Minibinder design against a MerR family transcriptional regulator from Limisphaerales

Target sequence (possibly one domain of the protein): MTQSPCDSPLVALDGYEPGPELLHSIEAAARMTHVPRRLIALYCRHGLVAPVMDPEAGGWFFNDDGIRALRRIEHLRLMCGMNFTAIRLVLELLDEVERLQRELRFLRRR

Starting binder: DEEENFFPNFDIEAFRRLIRALREGDEDVIEEFEEFAKKLSKHADNKFFRILARLLERKLRIIRILRKQ

Here is the predicted structure of the unmutated complex.
């Protein structure tokens, strides 16, 4: 009845699995996160968030991970008063912690 | 307090080297990380240092579990 999200194979490349892709344009991302479009572009250029490129049109799109990243960046900037250098350090460490947590969950599934 | 985010005593390059060493599994730097985390915790009124200290402590704990120690 209950299934762990870890039981589903997830592949980063869309060409390998069925299912709808939830990609948001930069305009949609701006509406969803309340971050101005120009600032989202700035975050991408500074490497704080990695957009998904449309293989046909080119251009920046954002999956759910990207939307979550944008919200984190804005929170750290506005609520914690961090500059981009500080935000980058926090995001790098947070990514590493999340990766390690996933590895630990995998090892402890049994 | 705007100066919290541009703290002149925070060595970004040293911190990045430490993170890279931990990612590569260098156990010799674990004590160095623990000392760094203690130093960050002394600045708990600074949100940046508090967040870094918490994340660093979480990372160190997980690494120890993963390395069966």
């Amino acid at each position: 009845m209950t299934q762990s999200p870890c039981d589903s194979p997830l592949v980063a490349l869309d060409g390998y699995e069925p299912g709808p892709e939830l990609l948001h344009s930069i305009e949609a991302a701006a509406r969803m996160t309340h971050v101005p479009r120009r600032l989202i572009a700035l975050y991408c250029r500074h490497g704080l968030v990695a957009p998904v490129m449309d293989p046909e049109a080119g251009g920046w799109f954002f999956n759910d991970d990207g939307i979550r990243a944008l919200r984190r960046i804005e929170h750290l900037r506005l609520m914690c008063g961090m500059n981009f250098t500080a935000i980058r350090l926090v995001l790098e460490l947070l990514d590493e912690v999340e990766r390690l947590q996933r590895e630990l969950r995998f090892l402890r599934r049994r | 307090d705007e100066e919290e985010n541009f703290f002149p005593n925070f060595d970004i390059e040293a911190f990045r080297r430490l993170i890279r060493a931990l990612r590569e599994g260098d156990e010799d730097v674990i004590e160095e990380f623990e000392e760094f985390a203690k130093k960050l915790s002394k600045h708990a009124d600074n949100k940046f240092f508090r967040i870094l200290a918490r994340l660093l402590e979480r990372k160190l704990r997980i690494i120890r579990i993963l390395r069966k120690q």

All structures and binding effects described here are predicted by computation, and none is measured.

1. The first variant changes the binder's F to L at position 7, D to K at position 26 and L to M at position 52. F7 and D26 have no stable target contact, while L52, in helix 4, only grazes target V90 and L93. Predicted affinity increases, and this variant becomes the current lead. M52 packs against target L89, V90 and L93, and binder F15 reaches L93, although binder R16 leaves L89. Flexible methionine plausibly fills this hydrophobic patch better, but its effect is not isolated.

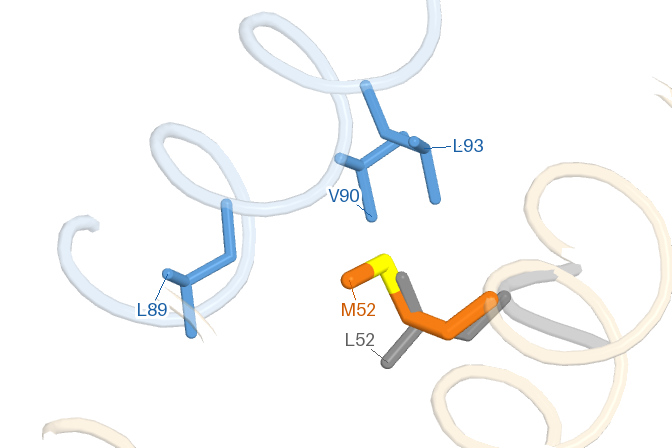
L to M at position 52 beside target L89, V90 and L93, with the old side chain gray, the new one orange and target residues blue. Each close-up shows one of several predicted models, with close polar atoms joined by dashes; some don't hold up in repeat predictions, and the text doesn't count them.

2. This variant combines R to T at position 23, F to L at position 48 and R to V at position 58. R23 forms a salt bridge with target E96, F48 lies against target M82, A86, L89 and V90, and R58 rests on target V97. The result is a large predicted loss, with no reliable binding pose. Losing a charge pair and shrinking a central aromatic residue could both contribute.

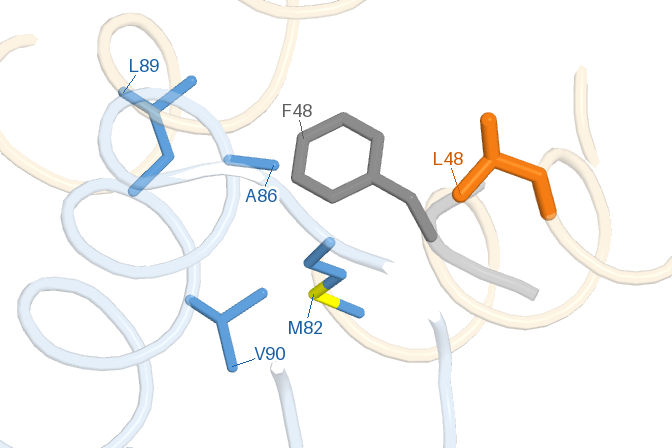
F to L at position 48, overlaid on the lead's pose, with target M82, A86, L89 and V90.

3. The mutations are E to F at position 3, R to Q at position 23 and L to A at position 66. E3 brushes target N83 and T85, R23 pairs with target E96, and L66 contacts target L104. Predicted affinity decreases sharply, and the binder's placement is uncertain. Glutamine cannot keep the salt bridge and alanine offers little hydrophobic surface, so either may be responsible.

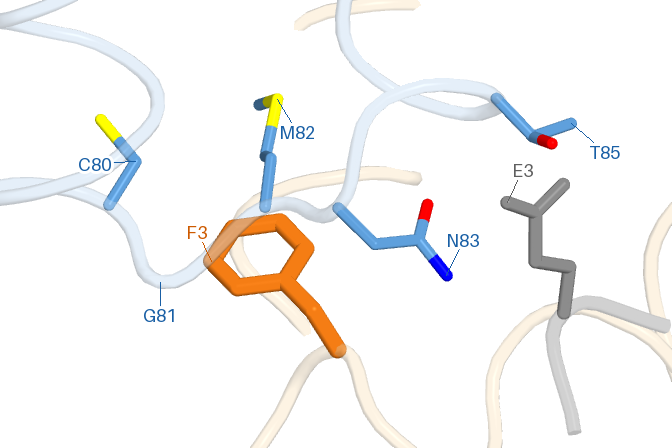
E to F at position 3, overlaid on the lead's pose, near target M82, N83 and T85.

4. Next come E to D at position 3, F to M at position 10 and L to V at position 66. The original residues touch target N83 and T85 (lightly), L89 and L104, respectively. The variant underperforms badly in silico and lacks a dependable pose. Although the mutations look conservative, the ring at 10 or leucine's reach at 66 may matter.

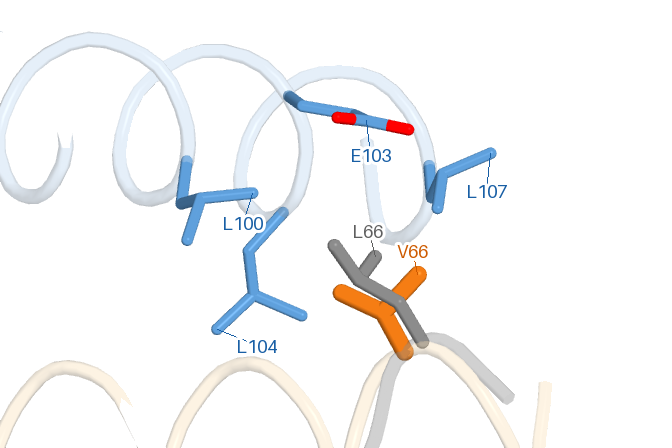
L to V at position 66, with target L100, E103, L104 and L107.

5. Here E to Y at position 3 accompanies L to K at position 55. E3 skims target N83 and T85, while L55 sits against target L93, L94 and V97. A large predicted loss follows, with no convincing complex. Lysine is the likelier cause, since burying a charge among nonpolar side chains is costly.

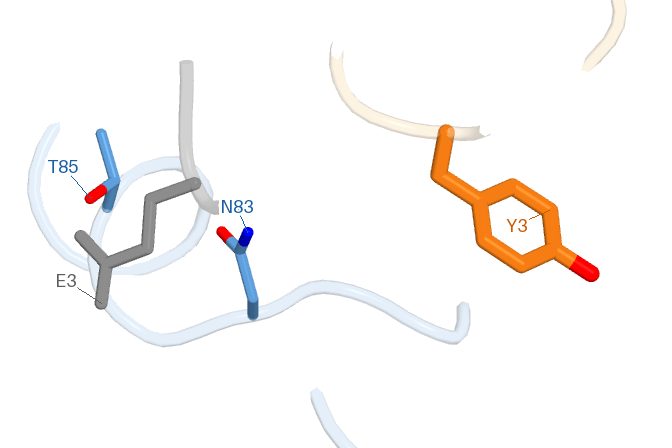
E to Y at position 3, overlaid on the lead's pose, with target N83 and T85.

6. Helix 4 receives L to V at position 55, I to W at position 65 and L to Y at position 66. L55 covers target L93, L94 and V97, I65 grazes target L104 and R108, and L66 meets L104. Predicted affinity falls steeply, leaving the pose unresolved. Valine may underfill its site, and the neighboring aromatics may crowd the target helix.

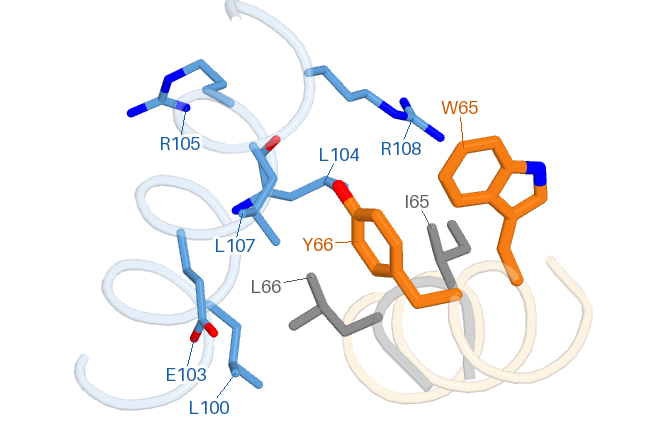
L to Y at position 66 and I to W at position 65, overlaid on the lead's pose, near target L100, L104 and R108.

7. This variant pairs F to R at position 6 with F to L at position 48. F6 lies on target N83 and T85, and F48 on target M82, A86, L89 and V90. It strongly underperforms in silico, without a trustworthy pose. Both rings disappear together, but leucine at 48 is shared with variant 2 and becomes a suspect.

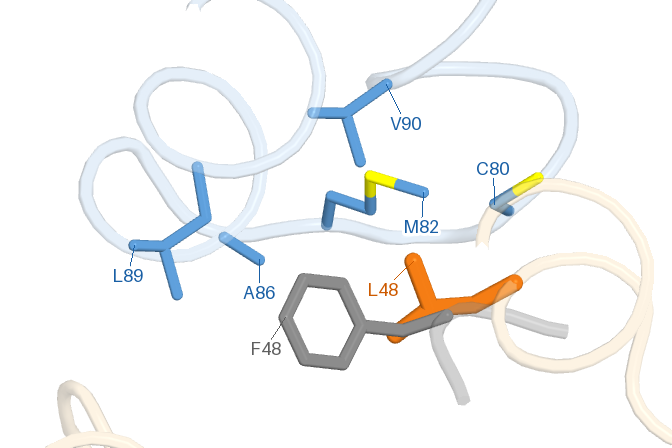
F to L at position 48, with target C80, M82, A86, L89 and V90.

8. The mutations are F to K at position 6, F to W at position 10 and M to W at position 52. F6 touches target N83 and T85, F10 touches target L89, and M52 spans target L89, V90 and L93. The predicted loss is large, and no clear binding mode emerges. Tryptophan may be too bulky around L89, though the added charge could also contribute.

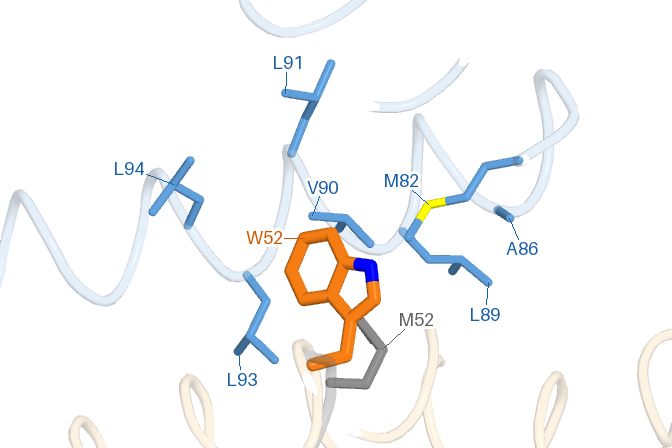
M to W at position 52, overlaid on the lead's pose, near target L89, V90 and L93.

9. Now F to L at position 48 joins I to W at position 51 and L to M at position 66. F48 covers the patch from target M82 to V90, I51 also contacts V90, and L66 contacts target L104. Predicted affinity decreases greatly, and the pose is unreliable. Extra bulk at 51 apparently does not compensate for a smaller residue at 48, and may itself clash.

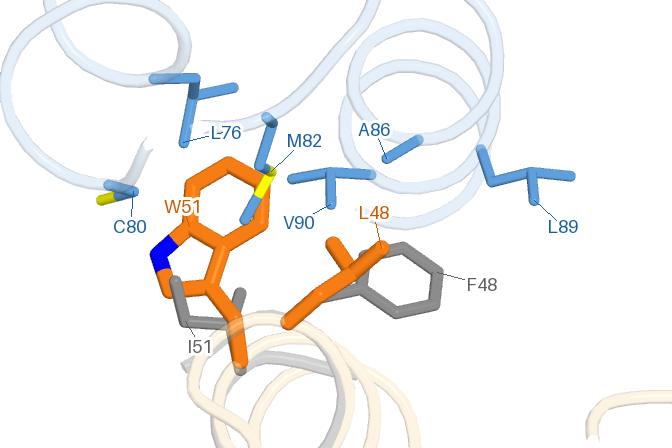
I to W at position 51 and F to L at position 48, overlaid on the lead's pose, near target M82, A86 and V90.

10. This variant makes F to L at position 48 and M to L at position 52, whose original side chains share target L89 and V90. The outcome is a large predicted loss, with no credible pose. Because the starting binder forms a modelled interface with L52, suspicion falls mainly on position 48. Leucine probably cannot cover the broad surface that phenylalanine does.

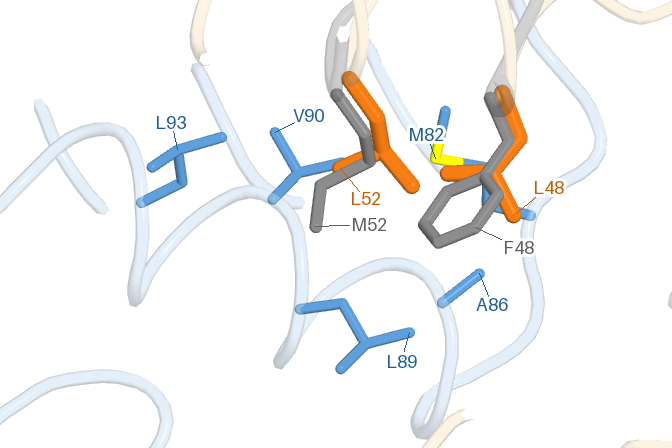
F to L at position 48 and M to L at position 52, with target M82, A86, L89, V90 and L93.

11. The mutations are K to L at position 47, M to F at position 52 and I to L at position 65. K47 hydrogen-bonds to the backbone of target M79 and rests on C80, M52 contacts target L89, V90 and L93, and I65 brushes target L104 and R108. The variant underperforms severely in silico and cannot be placed with confidence. Leucine's side chain cannot donate that hydrogen bond, and a rigid ring may fit poorly at 52.

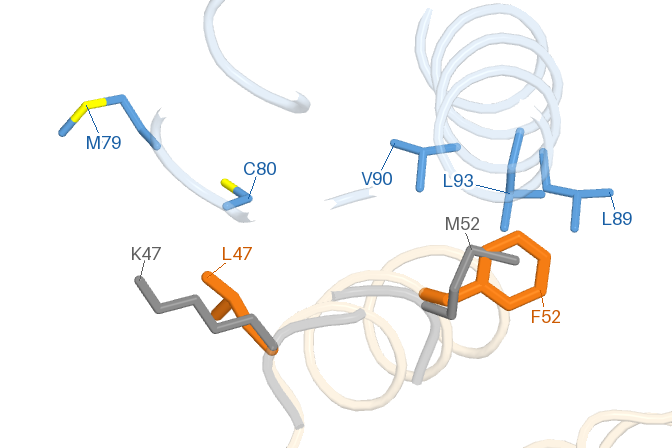
M to F at position 52 and K to L at position 47, with target M79, C80, L89, V90 and L93.

12. Here E to N at position 4 accompanies I to L at position 62. E4 has no lasting target contact, while I62 touches target L100, Q101 and L104. There is a predicted gain, and the variant becomes the current lead. L62 keeps L100 and Q101 but releases L104, and target L100 gains binder L66 while losing binder K59. These contacts do not clearly explain the gain, although leucine's greater helix propensity may help.

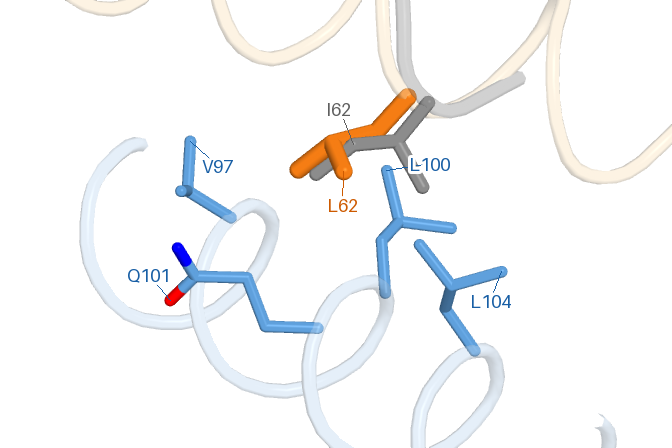
I to L at position 62, with target V97, L100, Q101 and L104.

13. This variant carries F to Q at position 6, M to I at position 52 and Q to A at position 69. In the current lead, F6 contacts target M82 and A86, M52 contacts target L89, V90 and L93, and Q69 contacts target L107. Predicted affinity decreases sharply. Q6 hydrogen-bonds to target N83 and the G81 backbone, but I52 loses L89 and A69 hardly reaches L107. The lost packing seems to outweigh the new polar contacts.

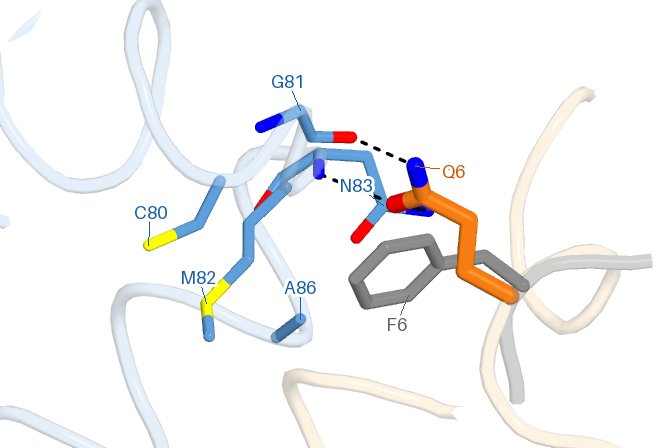
F to Q at position 6, with target C80, G81, M82, N83 and A86.

14. The mutations are E to N at position 3, R to H at position 16 and I to L at position 19. E3 grazes target N83, R16 forms a salt bridge with target E92, and I19 just reaches target L93. The variant outperforms the current lead in silico and replaces it. N3 packs against N83 and makes a backbone hydrogen bond with it, H16 hydrogen-bonds to E92, L19 rests on E92, and binder L55 picks up target V97. Closer packing may help, as may removing an arginine that starts out near target R88, but the contributions cannot be separated.

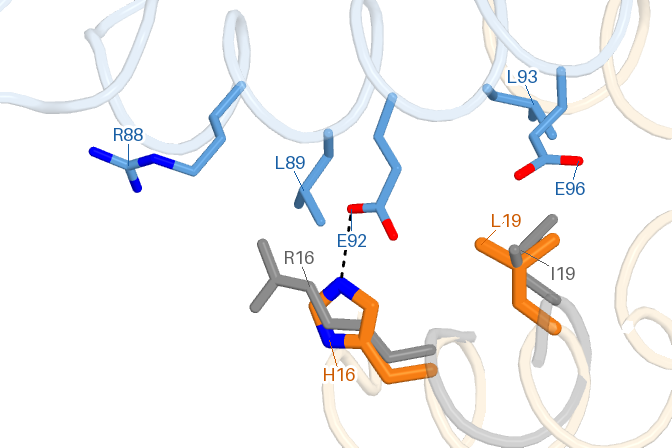
R to H at position 16 and I to L at position 19, with target R88, L89, E92, L93 and E96.

15. Next are F to Q at position 6 and I to T at position 51, where F6 touches target M82 and I51 touches target V90. Predicted affinity is essentially unchanged, so the current lead stays. Q6 hydrogen-bonds to the backbone of target G81 and N83, and T51 contacts M82 and V90. Binder K47 and R54 reach target C6 and D7, respectively, while binder L55 loses target V97. These edge positions seem to tolerate neutral polar residues, which suggests that the loss in variant 13 comes from position 52 or 69.

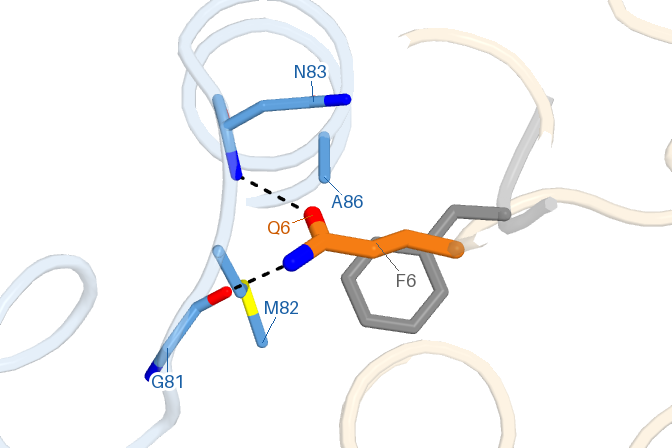
F to Q at position 6, with the lead overlaid on the variant's pose, near target G81, M82, N83 and A86.

16. This variant combines K to I at position 59 with L to F at position 62. K59 contacts target L100 and forms a salt bridge with E96, while L62 contacts target L100 and Q101. The two designs perform about equally in silico, and the current lead is kept. I59 packs against target V97 and L100, F62 adds target L104, and binder L22 meets E96, but binder L66 leaves L100. New packing may roughly offset the lost salt bridge.

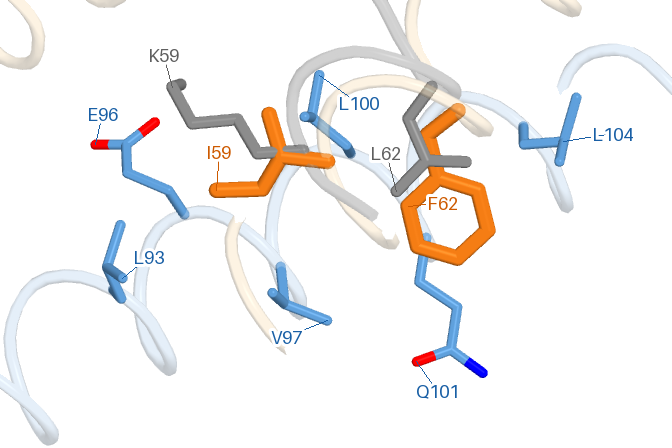
K to I at position 59 and L to F at position 62, near target E96, V97, L100, Q101 and L104.

17. The mutations are F to Q at position 6, L to V at position 7 and M to E at position 52. F6 rests on target M82, L7 on target T85, and M52 on target L89, V90 and L93. The predicted loss is large. The binder adopts a different pose, with Q6 and V7 making no stable contact and E52 beside target L104. A carboxylate is probably incompatible with the hydrophobic patch that methionine occupies.

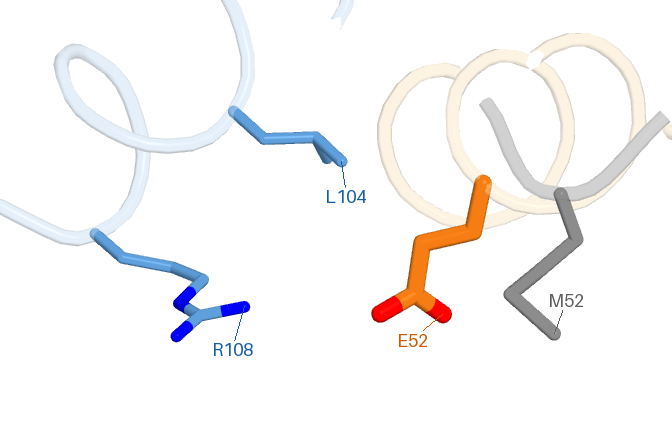
M to E at position 52, with the lead overlaid on the variant's pose, near target L104 and R108.

18. Helix 4 receives F to M at position 48, L to N at position 62 and L to P at position 66. F48 covers target M82, A86, L89 and V90, L62 contacts target L100 and Q101, and L66 contacts target L100, E103 and L104. Predicted affinity drops steeply, and no reliable pose remains. Proline tends to break helices, asparagine is polar and methionine lacks a ring, so any of them could be responsible.

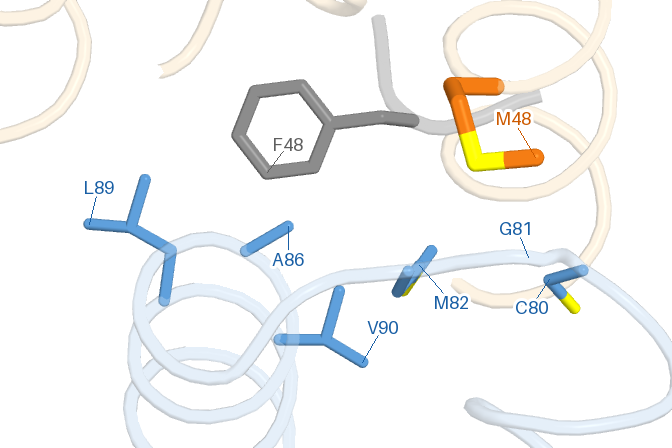
F to M at position 48, near target M82, A86, L89 and V90.

The best design is variant 14, which also carries the mutations of variants 1 and 12. It shows a large predicted gain over the starting binder, and its interface is modelled with confidence.

Final binder: DENNNFLPNFDIEAFHRLLRALREGKEDVIEEFEEFAKKLSKHADNKFFRIMARLLERKLRLIRILRKQ

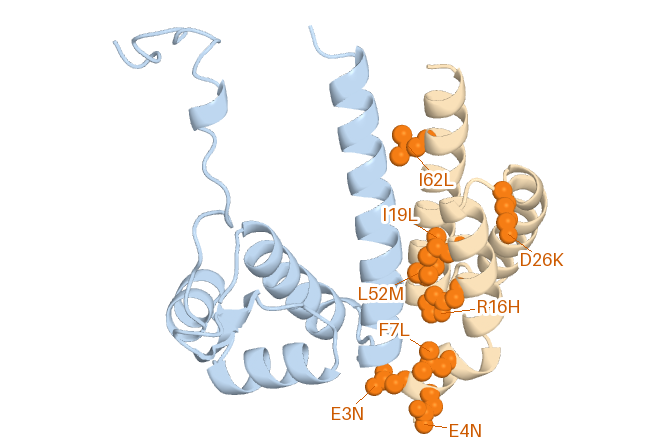
The final complex, with the target pale blue, the binder pale orange and side chains that differ from the start as orange spheres.

The predictions favor a binder that lays helix 4 along the target's hydrophobic stripe from M82 to L104. On the binder, they favor phenylalanine at 48, flexible methionine at 52 and leucine at 55 and 66, with F10 and F15 helping to cover target L89. Position 62 accepts leucine or, alongside I59, phenylalanine. Around this core, the best design uses binder K47 against the target M79 backbone, N3 against target N83, H16 and L19 against target E92, and R23 against target E92 and E96. Binder positions 6 and 51 appear to accept neutral polar side chains.

The predictions argue against charges at 52 or 55, smaller residues at 48 or 66, aromatic bulk at 51 or 52, proline in helix 4, and losing the positive charge at 23. Because every variant combines mutations, these preferences for individual positions remain inferences.